Side-chain swaps in an antibody Fv against a Bacillales Ig domain-containing protein

The chemical problem at this site was how to grip a largely polar surface. The target, a bacterial Ig domain-containing protein from Bacillales, presented strands and loops rich in serine, threonine and lysine, with only scattered hydrophobic side chains. Burying polar groups costs them their water, so a binder must repay that loss with hydrogen bonds, charge pairing or close packing. All structures and binding outcomes described here were computed rather than measured.

Target sequence, possibly a single domain of the protein: MTTQSTSVSGKGEKDAIVEVYKGKTKYVTGKVSSNNSYSIKIVKQKKGTVLTVYLKDKAGNKSRGITVKVS

Starting Fv: VH: QVQLVQSGSELKKPGASVKVSCKASEYAFTYGISNWVKQAPGQGFEWMGWIYYDSGEPTYAQGFTGRFVFSLDTSVSTAYLQISSLKAEDTATYYCANLTIENSFYWGQGTTVTVSS VL: DVVMTQTPPSLPVNPGEPASISCRSSQSLQDEYGILYLHWYLQKPGQSPQLLIYKASNKASGVPDRFSGSGSGTDFTLKISWVEAEDVGVYFCSQDFVFPLTFGGGTKLEIK

Co-folded model of the target and the binder:
């Protein structure tokens, strides 16, 4: 993703909760859609910003974080 | 579901200011982004930018970085567009819109600002 | 900025006939996961825009089945399989893949 990107996107299990972190702070949340994808709108990010995405299932099991660096 | 209700249309003189309000009925259920869109008479749509409800952080499109100010009053679930030093070319219908709700995109009813001498 | 080129600008049709509207973008609106950031709206006379199709092909709630969307990359199409009098208005596409958000110039659908 770049500084012009409007969204953080990816794949996941339908209905999983998407949590996006900026550092230690939960920034935005969303949900994986029925086609096993998610797209969460974000404000314009500065180059070099690192976002971490976690997916949580209904049981509360949290995935490994996926890091995304803004280029 | 977000419903967006805008303030009434206004007739203004060049050099004046206007403040358009946009009240969201479900602000507490969406930590989203309020967009502002301009539609000049007989023209298409032009995205002016947006403001993040939670932080109040604005992003302005090029061409809207001067006389245009986005703001929020989260205590009354309302976003504002202020335009200062009004010019004839500011005559348009201004929409607030929530573009961040997945699978949904809601527009306010529009506020027409007419600038004439 | 992403340029959205919409054709035709005017579309007169007889009731009951099909209609097709094209939208082309100056860059791909598809991300690495296959998500398409292209949406279709209808602005009926005197009204604010309403969503018809989101993410290129998904029909919005309450939108009749005669409306469909297709396409990928830079080339997208809105189809109306059977035009009715209530379909009159201006149709436009939009992209929200990258800043700034941009819109097609619109297609005015009219009954002949």
């Amino acid at each position: 993703m770049t500084t012009q990107s409007t969204s953080v996107s990816g794949k996941g299990e339908k209905d999983a909760i998407v949590e996006v972190y900026k550092g230690k702070t939960k920034y935005v949340t969303g949900k994986v859609s029925s086609n096993n994808s998610y797209s969460i709108k974000i404000v314009k990010q500065k180059k070099g910003t690192v976002l971490t995405v976690y997916l949580k299932d209904k049981a509360g099991n949290k995935s490994r974080g996926i890091t995304v660096k803004v280029s | 579901q977000v419903q967006l209700v805008q303030s009434g249309s206004e007739l203004k003189k060049p050099g004046a200011s206007v403040k358009v309000s946009c009240k969201a009925s479900e602000y507490a259920f969406t930590y989203g982004i309020s967009n502002w869109v301009k539609q000049a008479p007989g023209q298409g749509f032009e995205w002016m930018g947006w403001i993040y409800y939670d932080s109040g952080e604005p992003t302005y499109a090029q061409g809207f970085t001067g006389r245009f100010v986005f703001s929020l009053d989260t205590s009354v679930s309302t976003a504002y567009l202020q335009i200062s030093s009004l010019k004839a070319e500011d005559t348009a219908t201004y929409y607030c819109a929530n573009l961040t709700i997945e699978n949904s995109f809601y527009w306010g009813q529009g506020t027409t600002v007419t600038v004439s001498s | 900025d992403v340029v959205m080129t919409q054709t035709p600008p005017s579309l007169p049709v007889n009731p009951g006939e099909p209609a097709s509207i094209s939208c082309r973008s100056s860059q791909s609106l598809q991300d690495e996961y296959g998500i398409l950031y292209l949406h279709w709206y209808l602005q009926k006379p005197g009204q604010s825009p309403q969503l018809l199709i989101y993410k290129a092909s998904n029909k919005a709630s309450g939108v009749p089945d005669r409306f469909s969307g297709s396409g990928s990359g830079t080339d997208f199409t809105l189809k109306i399989s059977w035009v009715e009098a209530e379909d009159v208005g201006v149709y436009f596409c939009s992209q929200d893949f990258v800043f700034p958000l941009t819109f097609g110039g619109g297609t005015k659908l009219e009954i002949k």

Residues were numbered sequentially along each chain, without an antibody numbering scheme. Each design was made from, and compared with, the best design so far, initially the starting Fv.

Design 1. Carrying light-chain Y37F, the Fv was predicted to bind worse than the starting design. In CDR-L1, the tyrosine had packed against target S7 and S39 and hydrogen-bonded to S39. Phenylalanine preserved the packing but lacked the hydroxyl for that bond, suggesting that this serine-rich strand surface rewarded a polar tip on the ring. The swap was not kept.

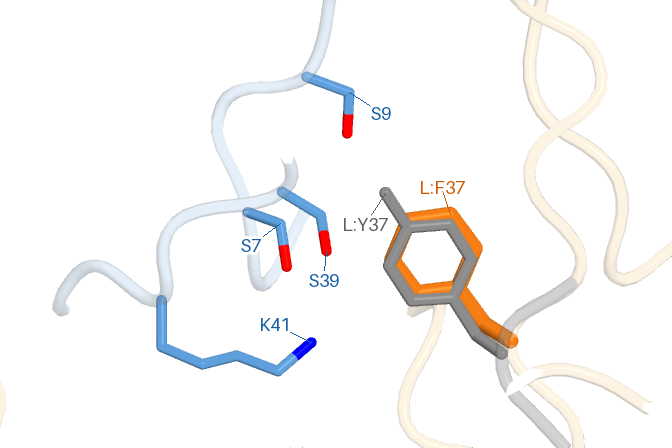
Light-chain Y37F near target S7, S9, S39 and K41, with the old side chain in gray, the new one in orange and target residues in blue. Only one of the repeated predictions is pictured each time, with dashes for its possible hydrogen bonds; some don't hold up in repeat predictions, and the text doesn't count them.

Design 2. Heavy-chain T59V amounted to a downgrade in predicted binding. The CDR-H2 threonine had rested against target K44, whereas valine made no lasting contact with the target. The two side chains are similar in shape, so the hydroxyl probably suited the surroundings of this lysine better than a methyl group did. Threonine was retained.

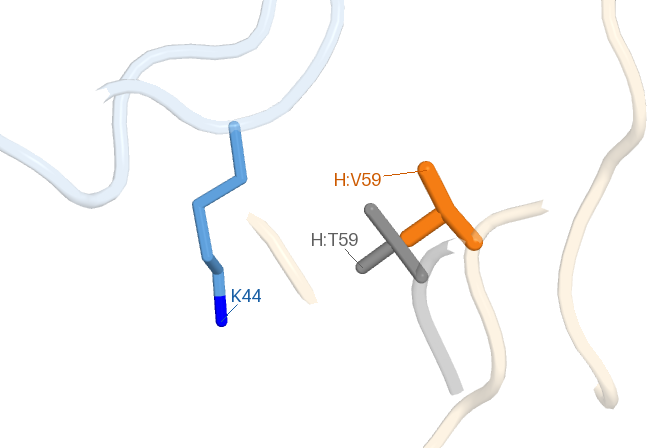
Heavy-chain T59V beside target K44.

Design 3. Light-chain Y33Q and Y37S were examined together, and the prediction was sharply reduced binding. Glutamine at position 33 still lay along target S9, G10 and K11 but lost the backbone hydrogen bond involving K11. Serine at position 37 no longer held target S7 or S39, and the Fv shifted on the target. Removing both rings plausibly left CDR-L1 poorly supported, although the cost could not be divided between the swaps. Neither was kept.

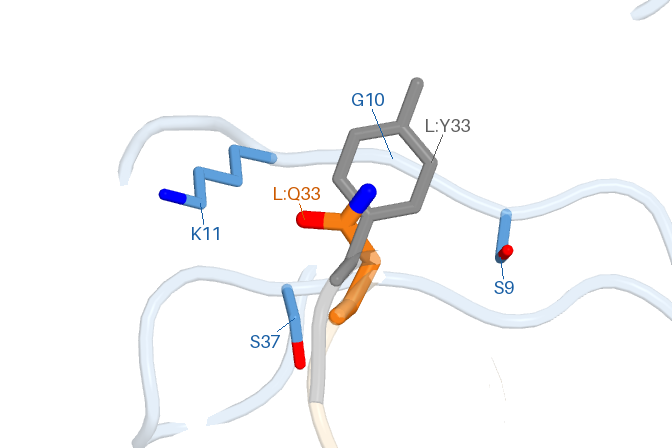
Light-chain Y33Q with target S9, G10, K11 and S37.

Design 4. For heavy-chain Y52L, predicted binding was higher. Tyrosine at this CDR-H2 position had packed against target V28 and V43. Leucine kept V43 and exchanged V28 for Y27 and I42. A branched aliphatic side chain apparently fitted this hydrophobic patch better than a long, flat ring with a polar end. This became the best design so far.

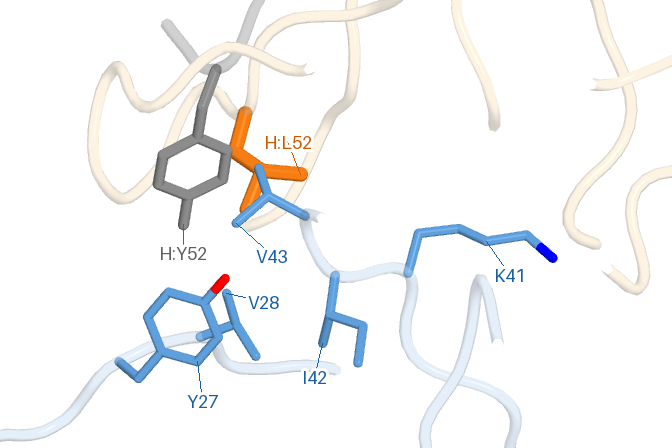
Heavy-chain Y52L among target Y27, V28, K41, I42 and V43.

Design 5. With heavy-chain N103E, the Fv was expected to bind much like the best design so far. The CDR-H3 asparagine had hydrogen-bonded to the backbone of target S39, which glutamate only grazed. Elsewhere, heavy-chain W50 gained a hydrogen bond to the backbone of target I42, so the loss and gain may have offset each other. The swap was not carried forward.

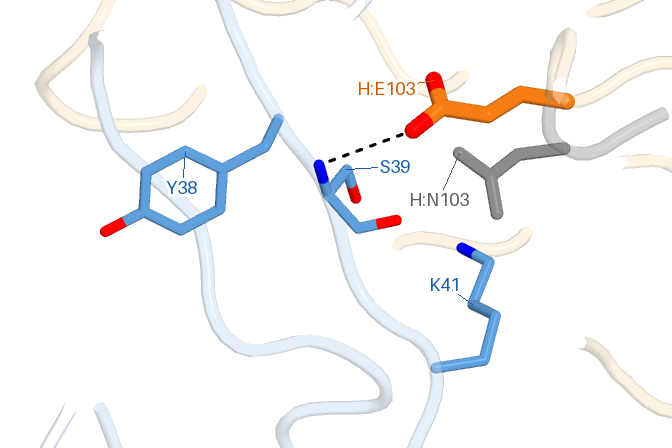
Heavy-chain N103E near target Y38, S39 and K41.

Design 6. Heavy-chain I101L with light-chain Y37S represented a large downgrade in modelled binding. Isoleucine in CDR-H3 had packed against target K31, but leucine scarcely reached it. The light-chain serine again gave up the contacts with target S7 and S39, and light-chain D96 stopped packing against target K41. Loss of the tyrosine was a likely contributor, given design 1, but the heavy-chain swap was never tested alone. Both were discarded.

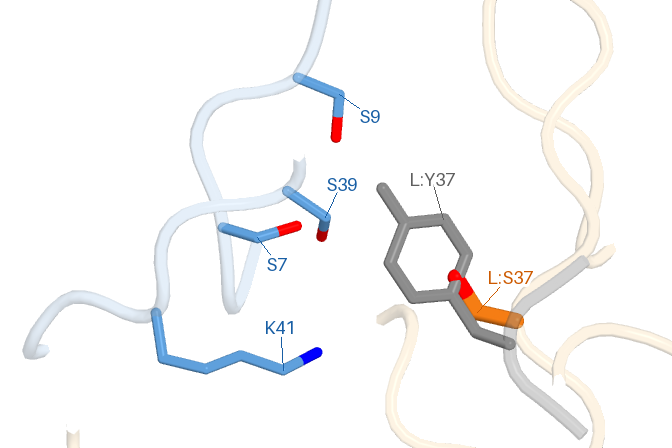
Light-chain Y37S with target S7, S9, S39 and K41.

Design 7. Heavy-chain P58L was examined next and was predicted to enhance binding. Proline and leucine alike only brushed target V43, so direct contact did not explain the gain. Nearby, heavy-chain W50 formed a hydrogen bond to the backbone of target I42, and heavy-chain E57 came to pack against target Y27. Proline restricts the backbone, and replacing it may have let CDR-H2 settle more closely. This became the best design so far, carrying heavy-chain Y52L and P58L.

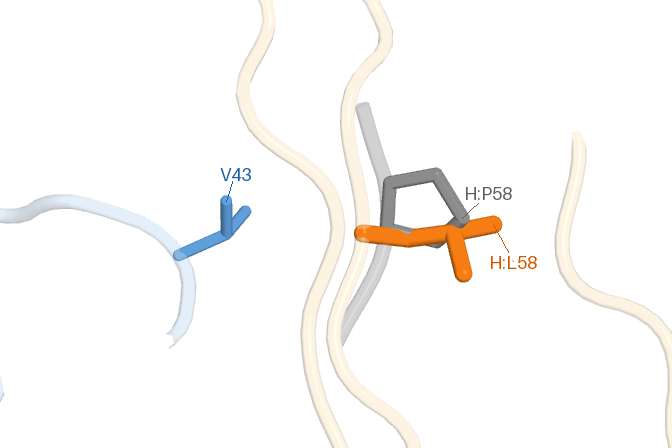
Heavy-chain P58L beside target V43.

Design 8. For light-chain Y37S combined with light-chain F97I, computed binding was lower. Isoleucine in CDR-L3 preserved the hydrogen bonding to target T6, which came from the Fv backbone and needed no aromatic ring. Serine at position 37 was again out of steady contact with target S7 and S39. That made Y37S the likelier cause, although the pair did not isolate it. Neither swap was retained.

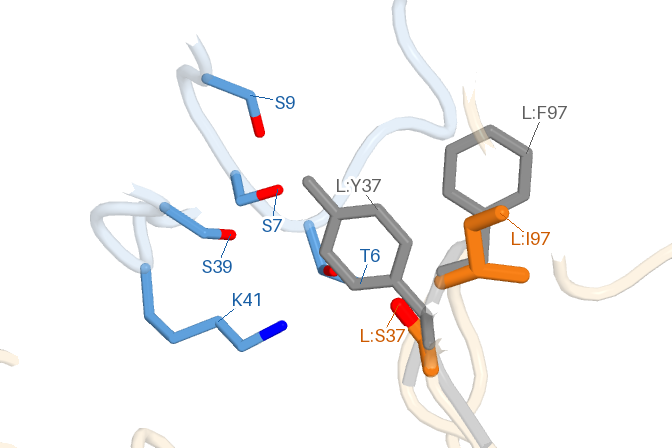
Light-chain F97I and Y37S with target T6, S7, S9, S39 and K41.

Design 9. Carrying light-chain V98L, the Fv was predicted to bind about as well as the best design so far. Valine and leucine both packed against target Q4, in the loop near the target's N-terminus. The extra carbon found no new partner, suggesting that this CDR-L3 position had little to gain from a longer aliphatic side chain. Valine stayed.

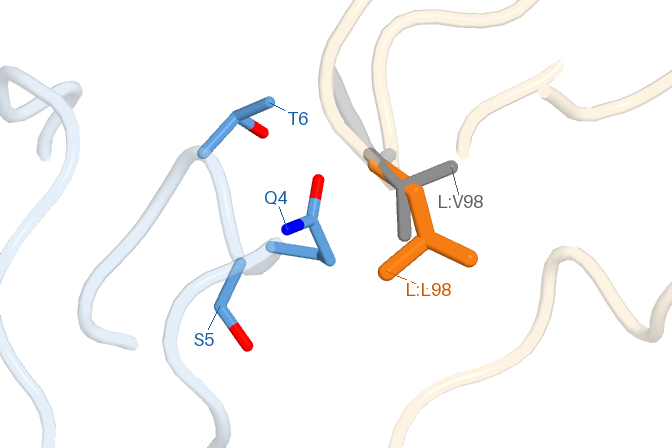
Light-chain V98L alongside target Q4, S5 and T6.

Design 10. Light-chain F99R was a severe downgrade in predicted binding. The CDR-L3 phenylalanine had bridged two target loops, packing against Q4, S5 and T6 in one and V43 and K44 in the other, while its backbone bonded to that of Q4. With arginine, the Fv could not be placed reliably on the target, so no new contacts could be assigned. Loss of the ring, perhaps compounded by positive charge near target K44, was a plausible cause. The swap was dropped.

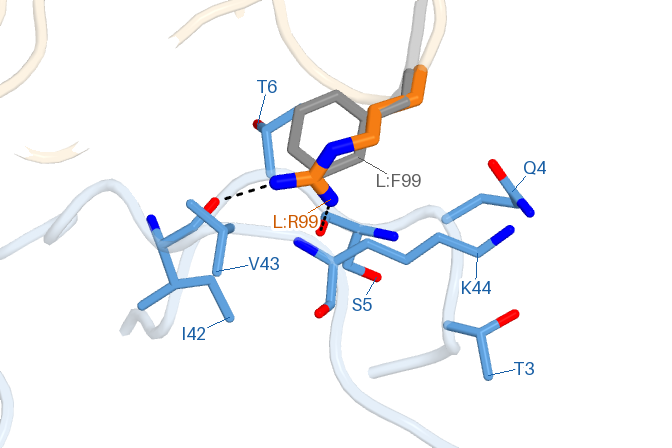
Light-chain F99R with target Q4, S5, T6, V43 and K44.

Design 11. When light-chain Y33W was examined, the prediction was essentially no change in binding. Tryptophan covered target S9, G10 and K11 as tyrosine had, and added a hydrogen bond to the backbone of S9. Glycine leaves a strand open to a flat ring, which may be why either aromatic fitted. The contacts did not explain why the added bond brought no benefit. The swap was not adopted.

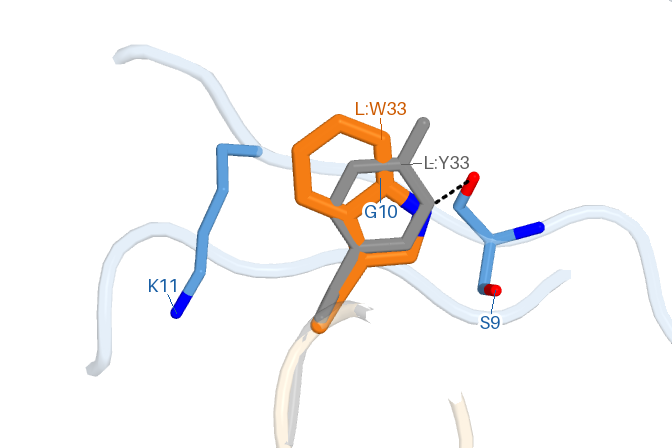
Light-chain Y33W over target S9, G10 and K11.

Design 12. For heavy-chain Y31W together with heavy-chain L52A, expected binding was lower. In CDR-H1, tyrosine had packed against target T29, while tryptophan found no stable contact. Alanine at position 52 lost target Y27 and I42 and only skimmed V43, presumably being too short to fill the patch. Both swaps removed packing, so either or both could have been responsible. Neither was kept.

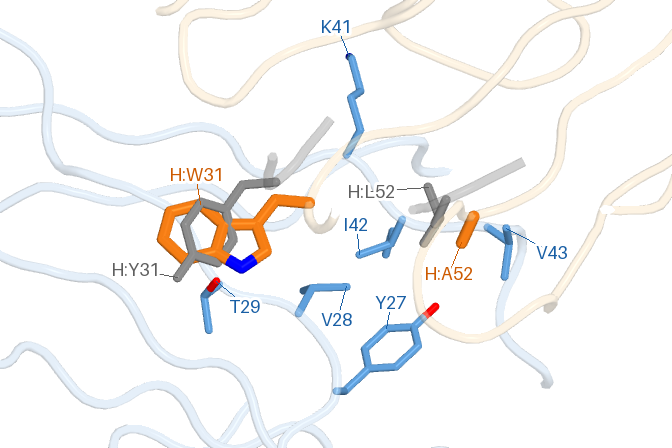
Heavy-chain L52A and Y31W with target Y27, V28, T29, I42 and V43.

Design 13. With light-chain F97G, the Fv was predicted to bind on a par with the best design so far. The backbone hydrogen bonding to target T6 survived complete removal of the side chain, as it had survived isoleucine in design 8. This position therefore appeared to act through its main chain. With no gain, phenylalanine was left in place.

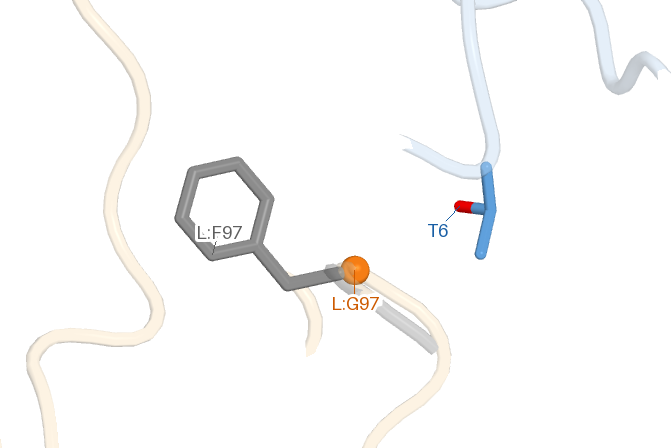
Light-chain F97G beside target T6.

Design 14. Heavy-chain I33L with light-chain Y33W amounted to an upgrade in predicted binding. The CDR-H1 leucine packed against target K41, as isoleucine had, and heavy-chain Y31 gained contact with target G30. The light-chain tryptophan repeated its packing on target S9, G10 and K11 and its hydrogen bond to the S9 backbone. Because Y33W alone had been neutral on the same background, the gain probably required I33L, either by itself or in combination. Leucine's different branching may have let CDR-H1 sit closer. Both swaps entered the best design so far.

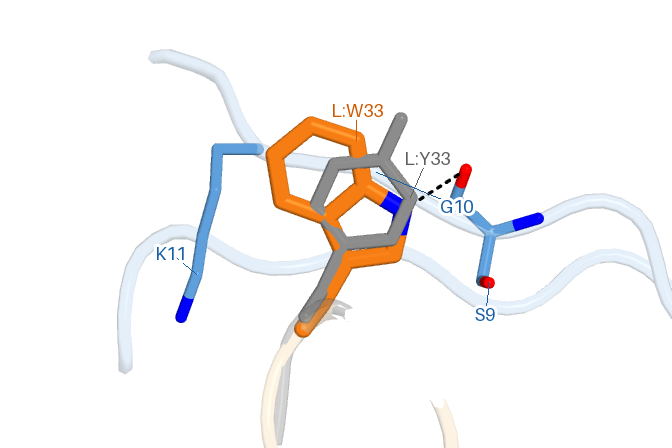
Light-chain Y33W against target S9, G10 and K11.

Design 15. Light-chain F99S was examined and was predicted to reduce binding greatly. Serine kept the backbone bond to target Q4 and the contact with K44, but lost the packing on Q4, S5, T6 and V43. Heavy-chain W50 lost its hydrogen bond to target I42, and heavy-chain L52 its packing there, although light-chain D96 gained packing on target K41. Together with design 10, this suggested that the position needed hydrophobic bulk, which also supported neighbouring heavy-chain contacts. The swap was discarded.

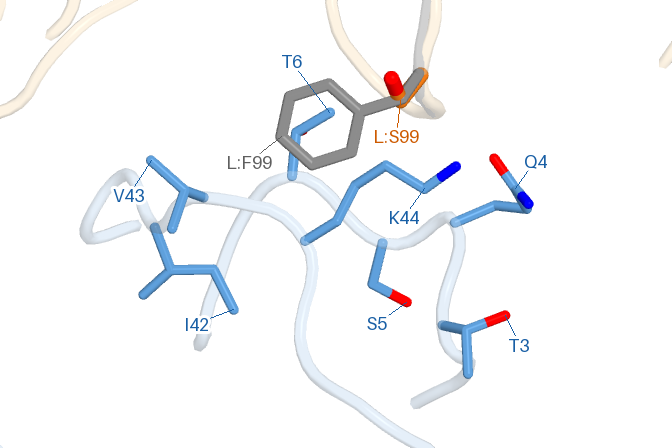
Light-chain F99S with target Q4, S5, T6, I42, V43 and K44.

The best design overall was design 14, carrying heavy-chain I33L, Y52L and P58L and light-chain Y33W. It was predicted to bind far better than the starting Fv, and its interface was modelled with confidence.

Final Fv: VH: QVQLVQSGSELKKPGASVKVSCKASEYAFTYGLSNWVKQAPGQGFEWMGWILYDSGELTYAQGFTGRFVFSLDTSVSTAYLQISSLKAEDTATYYCANLTIENSFYWGQGTTVTVSS VL: DVVMTQTPPSLPVNPGEPASISCRSSQSLQDEWGILYLHWYLQKPGQSPQLLIYKASNKASGVPDRFSGSGSGTDFTLKISWVEAEDVGVYFCSQDFVFPLTFGGGTKLEIK

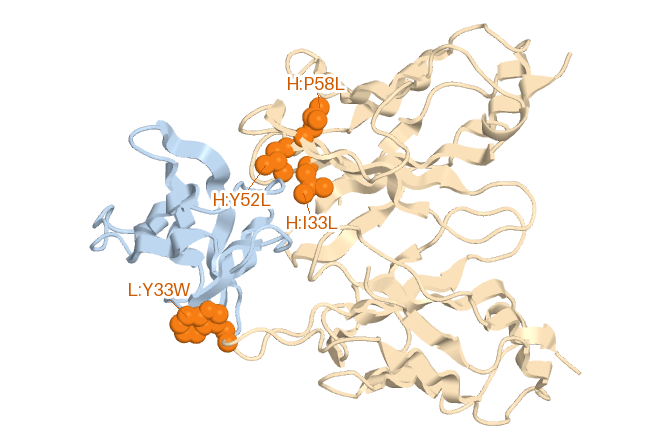
The whole final complex, with the target in pale blue, the Fv in pale orange and side chains that differ from the start as orange spheres.

Taken together, the predictions favored phenylalanine at light-chain 99 between the target loops, and tyrosine at light-chain 37, with its ring on target S7 and S39 and its hydroxyl bonded to S39. They favored leucine at heavy-chain 52 against target Y27, I42 and V43, leucine over proline at heavy-chain 58, and threonine over valine at heavy-chain 59 beside target K44. Either aromatic tested at light-chain 33 suited target S9 to K11, with tryptophan accompanying heavy-chain L33 in the best combination. In the final model, light-chain D96 and heavy-chain E57 formed salt bridges with target K41 and K22, respectively, though neither was varied. Light-chain 97 and 98 tolerated the single swaps tried. The predictions argued most clearly against small polar or positively charged residues at light-chain 99, and against stripping the hydroxyl or ring from light-chain 37.